# Mutations in a minibinder against the Setaria thioredoxin-like protein Clot

The binder covered a surface of Clot, a thioredoxin-like protein from Setaria, made up of a serine-containing loop, an adjoining helical stretch with exposed prolines and valines, and a second loop near the C-terminus. All structures and outcomes described here were computed, and none was measured experimentally.

Target sequence: MTVLKVDATLADFSAHFDRLIASPAAASDGKLKLLLFLADREPGSSLTWCPDCNVAEPVIYERLEALQGRDAVLLRAYVGDKPTWRDPAHPWREDPKFGIKGVPTLIRWENGGAAARLGDEEAHLKDKVDALLGVGGN

Starting binder, 70 residues: NNMSEKELESEMFQDIMEIAKQVEQSKMSKEEKIRILEILLEVMKEFMDTKKGMVQALMLLIRKLIKSLQ

Co-folded model of the target and the binder:
Amino acid sequence: MTVLKVDATLADFSAHFDRLIASPAAASDGKLKLLLFLADREPGSSLTWCPDCNVAEPVIYERLEALQGRDAVLLRAYVGDKPTWRDPAHPWREDPKFGIKGVPTLIRWENGGAAARLGDEEAHLKDKVDALLGVGGN
Amino acid sequence: NNMSEKELESEMFQDIMEIAKQVEQSKMSKEEKIRILEILLEVMKEFMDTKKGMVQALMLLIRKLIKSLQ
Repeated sequence: MTVLKVDATLADFSAHFDRLIASPAAASDGKLKLLLFLADREPGSSLTWCPDCNVAEPVIYERLEALQGRDAVLLRAYVGDKPTWRDPAHPWREDPKFGIKGVPTLIRWENGGAAARLGDEEAHLKDKVDALLGVGGN
Repeated sequence: NNMSEKELESEMFQDIMEIAKQVEQSKMSKEEKIRILEILLEVMKEFMDTKKGMVQALMLLIRKLIKSLQ
């Protein structure tokens, strides 16, 4: 199983999303499509300014690496620094396609929409991540 | 302390996260960093409810940081 990980910011998210997730070619390639909205990393650190993101990421990546049977695309969308994210007019808070209310948010994208999602209360829970990835679904 | 057990555990979570960040960014040797991170794991096992998913996730984070230093 191969996972293509692509990082995006506010400036280039739409281009990456269109190319990797939403385009007709991407929609028909049979790959699992994931969006992960995260706080930005702290300078000089592997950790973000958001503790919930920091505990969710290892769980998400471990469960994704354990997944069998499908290639995946993971688009990691960095929301910006803490002041940028706290702005209620943040573009991804207002975008109805995603409905982002907090970080982390993990979305499985299927059939032109968000088929499943985990917010900050769930994205660190192994069983919830497995269910979103389809592992526990039979 | 006049804090409830839930409030104390939440403060411990925040303190552990901050210590882990500072350890990662420090100029200590890899061996010293690993030792401190292992102590954090022992503190969590002793003083936090390891059945809670958030505690399990923080322990995984710390284990991944240790692995990255090896």

Binder helix 1 lay along target residues E42 to V55, and binder helix 3 reached mainly target N54 to E62 and H124. Each round mutated the working design, meaning the best one so far, and was compared with it. Mutated positions always belong to the binder.

## Round 1: M17→I + A57→G

With M17→I + A57→G, predicted binding worsened greatly. M17 in helix 1 had rested against target P51 and N54, and A57 in helix 3 against target V55 and H124. The variant could not be placed reliably, so its contacts are unknown. Isoleucine has a shorter reach than methionine, and glycine lacks alanine's methyl group, so either change may have loosened the fit.

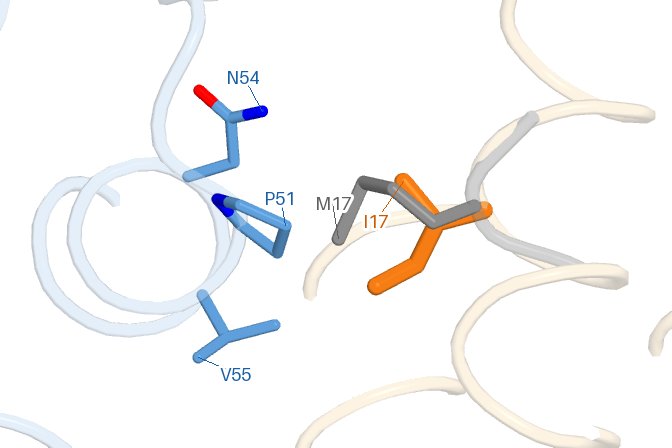
M17→I laid onto the earlier pose near target P51, N54 and V55, with the old side chain gray, the new one orange and target residues blue. Throughout, dashed lines are the polar contacts of just the one model drawn; the text counts only contacts that most of the models share.

## Round 2: Q25→R + M44→I

The Q25→R + M44→I variant was predicted to associate more readily and became the working design. Q25 in helix 1 had touched target S45 and hydrogen-bonded to the target P43 backbone. R25 instead lay against target E42 and formed a salt bridge with it. Position 44 in helix 2 had no lasting target contact with either residue. Elsewhere, binder F13 gained target P51, while binder L61 lost target L47. Pairing a long cation with the acidic loop residue plausibly explains the gain, although the mutations were not separated.

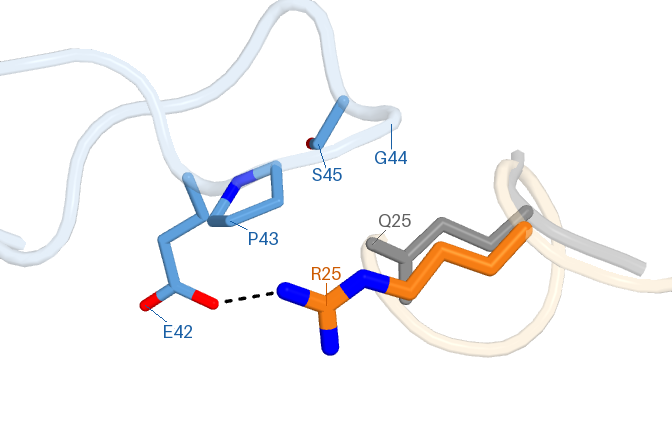
Q25→R beside target E42, P43, G44 and S45.

## Round 3: F13→Y + M17→L + R63→E

In the model, F13→Y + M17→L + R63→E seemed to hurt binding severely. Y13 in helix 1 kept the phenylalanine's contacts with target P51 and V55, and added hydrogen bonds to target D52 and the P51 backbone. L17 retained target P51 but exchanged N54 for V55. Position 63 in helix 3 remained off the interface, though its reversed charge might disfavor this acidic surface. The contacts alone do not explain so large a loss.

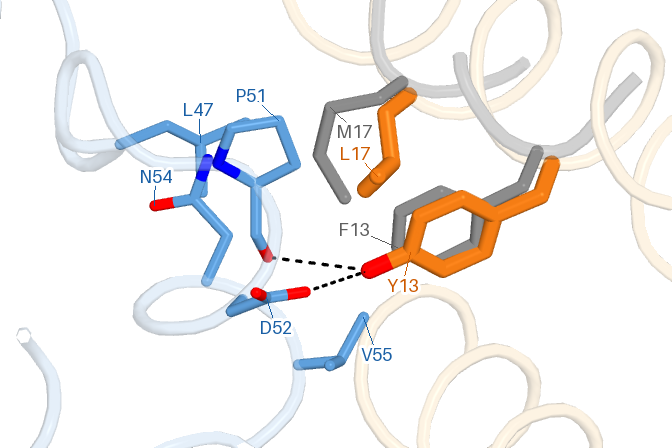
M17→L and F13→Y with target L47, P51, D52, N54 and V55.

## Round 4: F13→M + K21→Y + A57→G

The predicted consequence of F13→M + K21→Y + A57→G was a large loss in complex formation. K21 in helix 1 had formed a salt bridge with target E42, touched target L47 and hydrogen-bonded to the target T48 backbone. The variant put a bulky ring there, while removing the F13 ring and A57 methyl that both met target V55. No dependable complex emerged, leaving the cause unresolved.

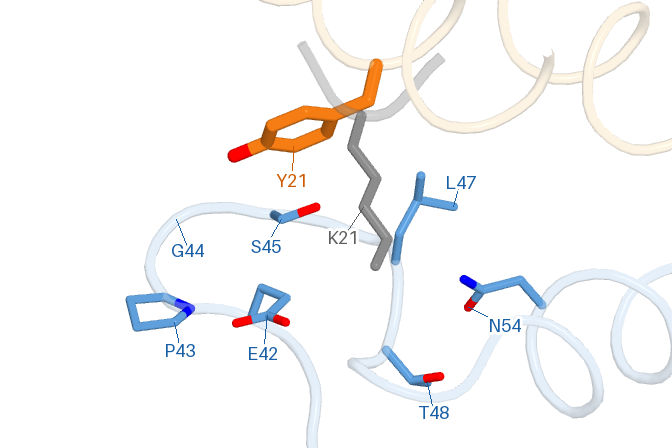
K21→Y near target E42, L47, T48 and neighboring residues.

## Round 5: F13→L + A57→V

Computed binding strength for F13→L + A57→V was far below that of the working design, and the binder's placement was uncertain. Leucine offers less flat surface than phenylalanine to target P51 and V55. Valine, branched close to the backbone, may have crowded the space that A57 occupied beside target V55 and H124.

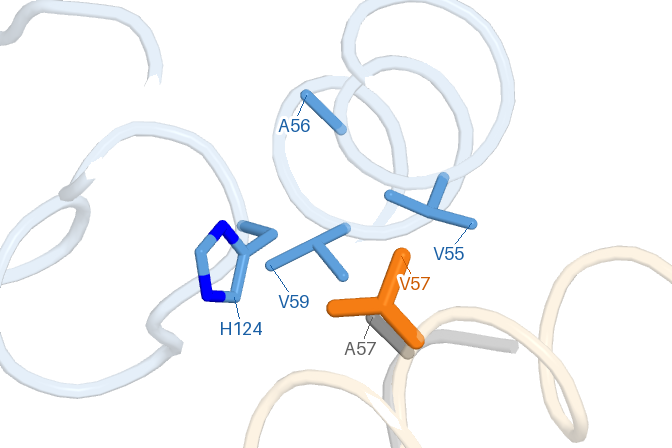
A57→V laid onto the earlier pose near target V55, A56, V59 and H124.

## Round 6: A57→L + L61→E

Following A57→L + L61→E, the binder was predicted to bind much more weakly, with no trustworthy bound arrangement. L61 in helix 3 had sat against target N54 and P58, where a carboxylate would probably be costly to bury. Leucine at 57 also added considerable bulk beside target V55 and H124.

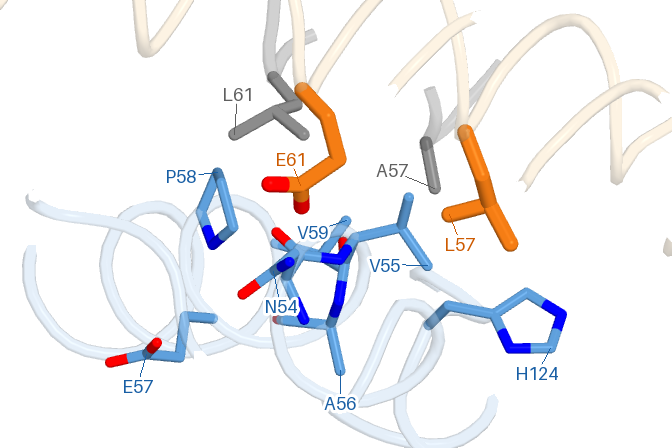
A57→L and L61→E laid onto the earlier pose near target N54, V55, P58 and H124.

## Round 7: E24→T + G53→Y

Predicted binding deteriorated sharply with E24→T + G53→Y, and the model settled on no credible complex. E24 in helix 1 had hydrogen-bonded to target S45 and S46, including the S46 backbone, a reach that threonine probably cannot match. G53 in helix 3 had only grazed target H124 and L125, and there may have been no room for a ring.

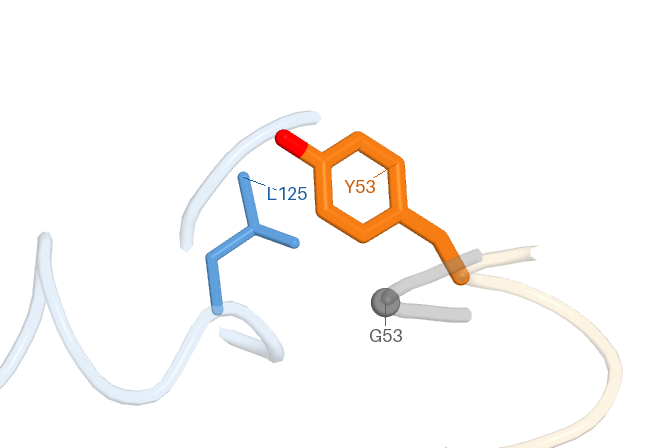
G53→Y laid onto the earlier pose near target L125.

## Round 8: M17→F + E24→K + L65→F

The M17→F + E24→K + L65→F variant was expected to associate far less readily, and its contacts could not be established. A rigid ring replaced the flexible methionine beside target P51 and N54, and a cation replaced the hydrogen-bond acceptor facing the target serines. L65 in helix 3, which had only brushed target S46, also grew larger. Any of these could have contributed.

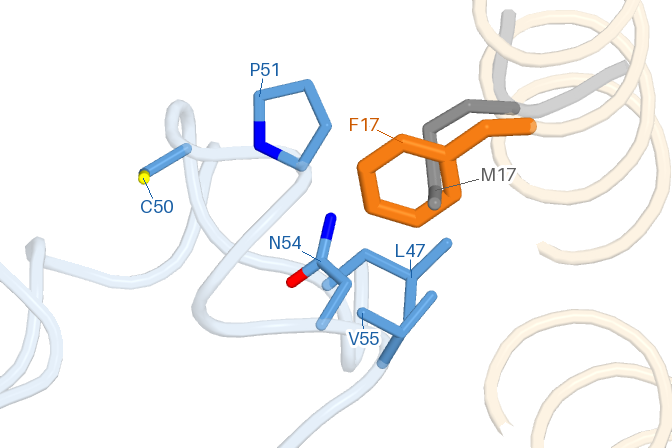
M17→F laid onto the earlier pose near target L47, C50, P51, N54 and V55.

## Round 9: L58→F + L60→V

Together, L58→F + L60→V seemed to impair modelled binding heavily. In helix 3, F58 still met target V55, as the leucine had. L60 had spanned target P58, V59 and E62, whereas the shorter V60 reached only P58. Reduced coverage of the target helix is a likely factor, though the ring at 58 may also have fitted poorly.

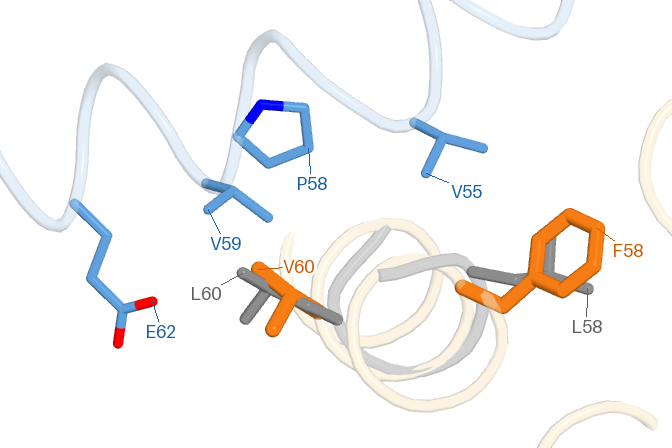
L60→V and L58→F with target V55, P58, V59 and E62.

## Round 10: K21→I + I39→G + M54→K

For K21→I + I39→G + M54→K, the computed consequence was a gain in complex formation, and these mutations were carried forward. I21 gave up the lysine's salt bridge to target E42 and hydrogen bond to the target T48 backbone, but stayed against E42 and L47. In helix 3, K54 lost the methionine's contact with target V55, kept H124 and formed a salt bridge with target D52. Position 39 in helix 2 remained away from the target, and binder L61 regained target L47.

With binder R25 already pairing with target E42, a nonpolar residue at 21 may have suited neighboring L47, while K54 engaged another acid. No single mutation can be credited.

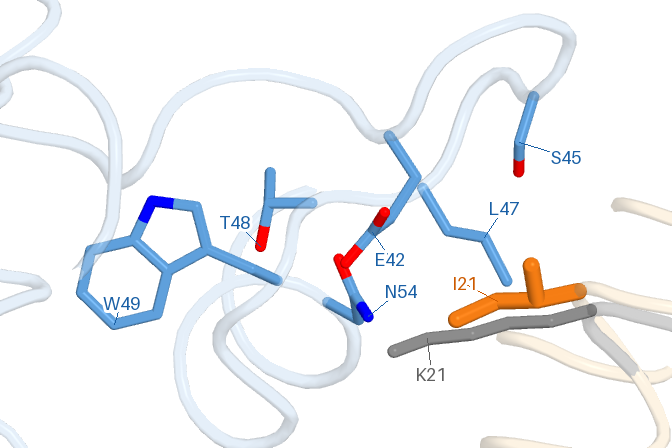
K21→I near target E42, S45, L47, T48, W49 and N54.

## Round 11: E24→Y + L65→F

Predicted binding strength for E24→Y + L65→F was much lower than for the new working design, and no reliable placement was found. Tyrosine removed the carboxylate that had bonded to target S45 and S46. L65, which by now rested on target L47, became a ring that may have been too large for that spot.

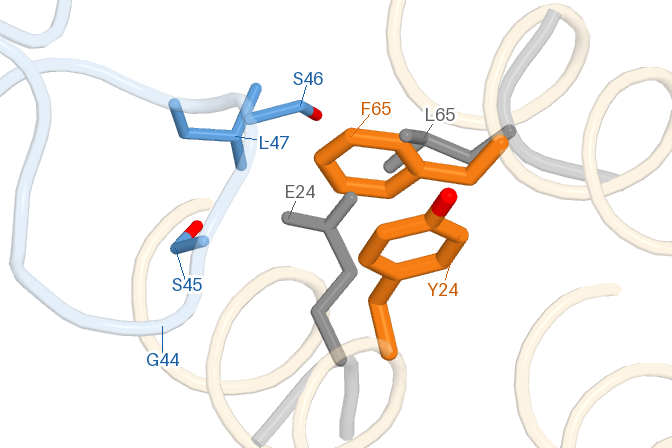
E24→Y and L65→F laid onto the earlier pose near target G44, S45, S46 and L47.

## Round 12: A57→G + L65→H

After A57→G + L65→H, modelled binding was far weaker. G57 lost target H124 and only skimmed V55, while H65 no longer held target L47. Binder L58 lost target V55 and binder L61 lost target P58, although binder K64 gained P58. This pattern suggests that helix 3 sat less snugly along its length.

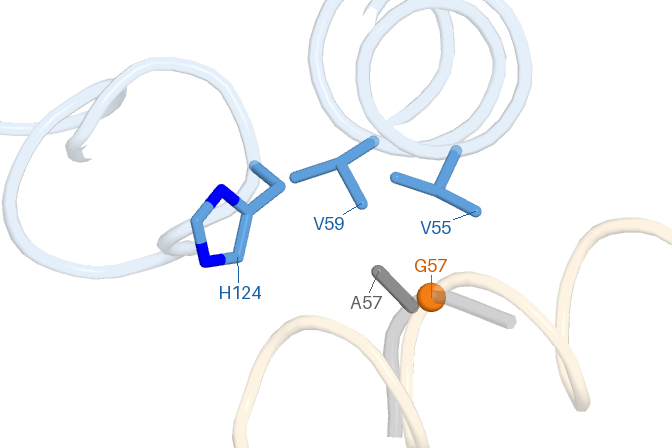
A57→G with target V55, V59 and H124.

## Round 13: M17→L + A57→G

The calculations showed binding worsening greatly with M17→L + A57→G. L17 kept target P51 but again lacked the methionine's contact with N54. G57 made only marginal contact with target V55 and V59, and none with H124. Both helices thus lost contact with the middle of the site, which probably contributed.

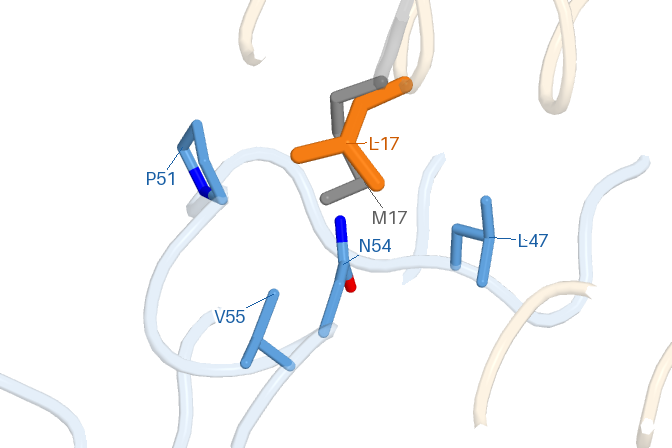
M17→L with target L47, P51, N54 and V55.

## Round 14: L60→I + L65→Q

The L60→I + L65→Q variant was predicted to associate less readily. L60 had covered target P58 and V59, but I60 only brushed target P58 and K126. Polar Q65 just reached target S46 and L47, in place of leucine's firmer contact with L47. Binder K64 picked up target P58, apparently without making up for the thinner hydrophobic contact.

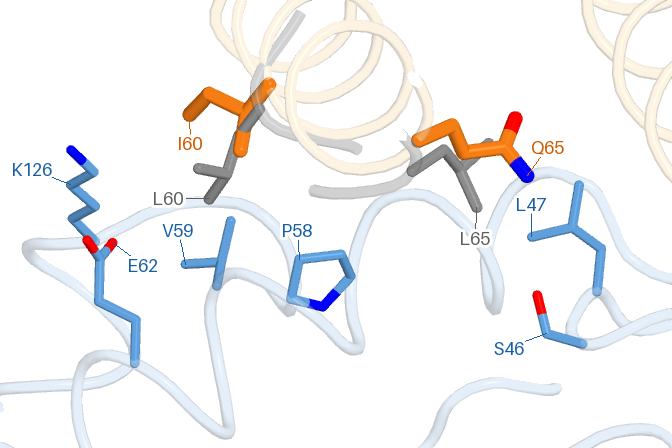
L60→I and L65→Q with target S46, L47, P58, V59, E62 and K126.

## Round 15: F13→R + E24→D

The pair F13→R + E24→D seemed very damaging to predicted binding. R13 formed a salt bridge with target D52 but left P51 and V55. The shorter D24 kept hydrogen bonds to target S45 and the S46 backbone, while losing its other contacts with S46. Binder K54 gained a salt bridge to target E121, but binder R25 lost its bridge to E42 and binder L61 lost L47. The new ion pairs apparently could not replace the ring's contacts and the hold on the loop.

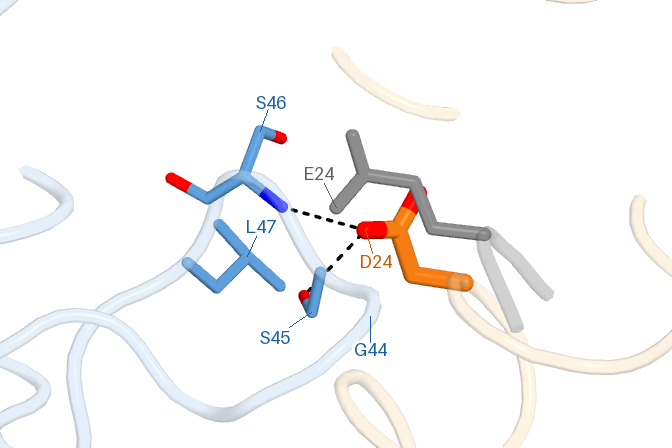
E24→D with target G44, S45, S46 and L47.

## Round 16: S4→T + I36→V + L65→H

The modelled effect of S4→T + I36→V + L65→H on complex formation was a loss. Neither position 4, in a loop, nor 36, in helix 2, engaged the target before or after. H65 kept target L47 this time, while binder I21 lost target E42. Histidine may be a poorer partner for L47 than leucine, but the contacts explain little here.

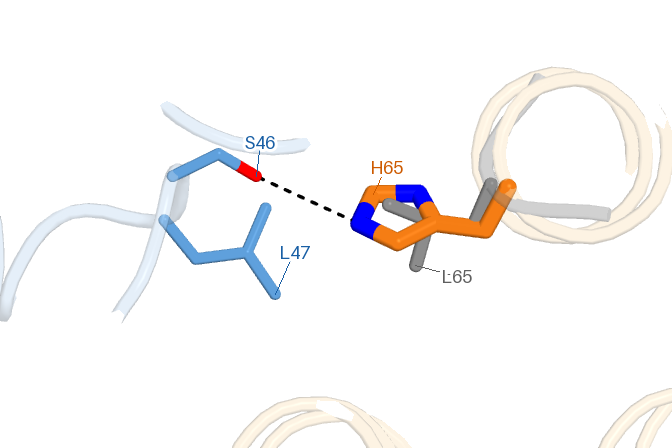
L65→H with target S46 and L47.

## Round 17: L58→I + L65→A

Expected binding strength for L58→I + L65→A was far below that of the working design. I58 still touched target V55, but the small A65 no longer reached target L47. Binder L61 also lost L47, and binder I21 lost target E42. Uncovering L47 offers one explanation, though isoleucine's different branching may also have disturbed helix 3.

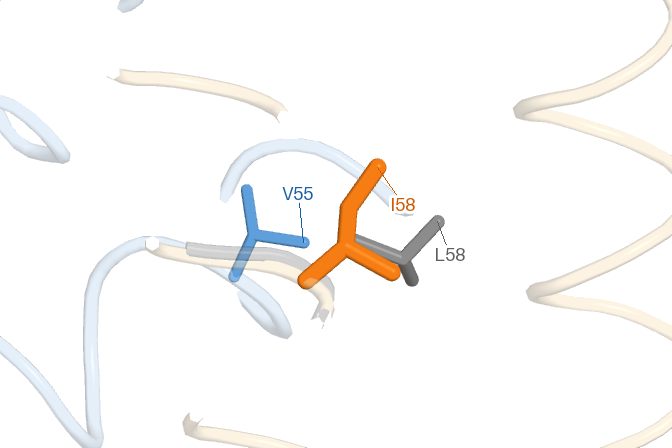
L58→I beside target V55.

## Round 18: L58→I + K64→R

Following L58→I + K64→R, predicted binding was much weaker. I58 again kept target V55. In helix 3, K64 had formed a salt bridge with target E62, whereas R64 paired with target E65. Binder I21 again lost target E42. These modest shifts do not explain the size of the drop. Isoleucine at 58 was shared with the previous round, which makes it a suspect, but it was never tested alone.

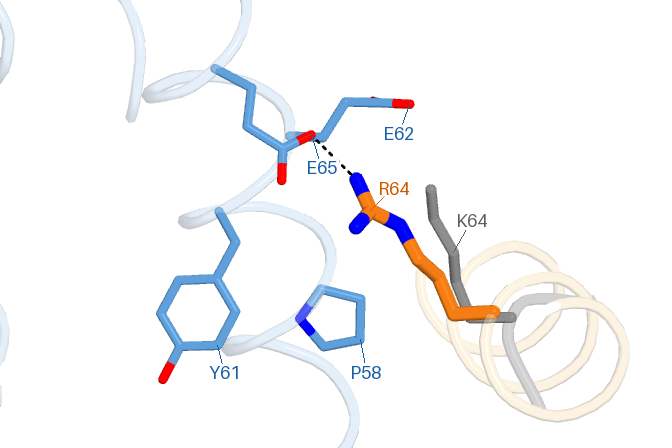
K64→R with target P58, Y61, E62 and E65.

## The resulting design

The best design overall came from round 10 and carried K21→I + Q25→R + I39→G + M44→I + M54→K. It was predicted to bind better than the starting design, with a confidently modelled interface in which binder R25 also hydrogen-bonded to the target P43 backbone.

Final sequence: NNMSEKELESEMFQDIMEIAIQVERSKMSKEEKIRILEGLLEVIKEFMDTKKGKVQALMLLIRKLIKSLQ

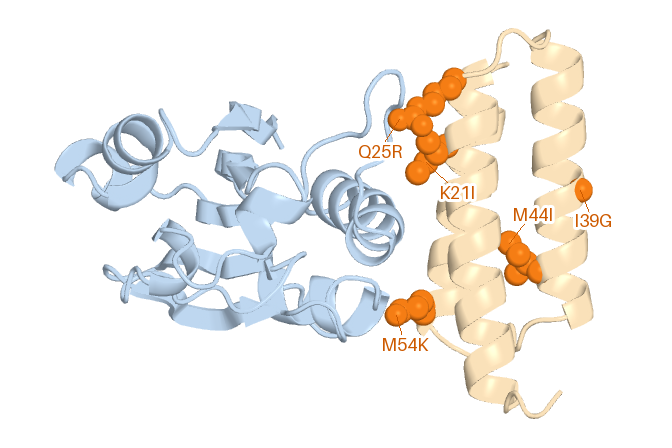
The whole final complex, with the target pale blue, the binder pale orange and side chains that differ from the start as orange spheres.

## What the target asks of a binder

The predictions favor a close-fitting nonpolar center. Binder F13 and M17 covered target P51, with the ring also reaching V55 and the methionine N54. Small A57 fitted beside target V55 and H124. Binder leucines 58, 60, 61 and 65 together covered target V55, P58, V59 and L47, with I21 also meeting L47.

Around that center, the predictions favor long charged side chains: binder R25 for target E42, K54 for D52, K64 for E62, and E24 for the loop serines S45 and S46.

The models argue against either shrinking or enlarging A57, replacing F13 or M17, shortening or removing the E24 carboxylate, and changing the shape or polarity of the helix 3 leucines. Added hydrogen bonds or salt bridges at position 13 did not rescue the variants that made them. Because every round combined mutations, these preferences are inferences from recurring patterns, and are least certain for positions changed only once.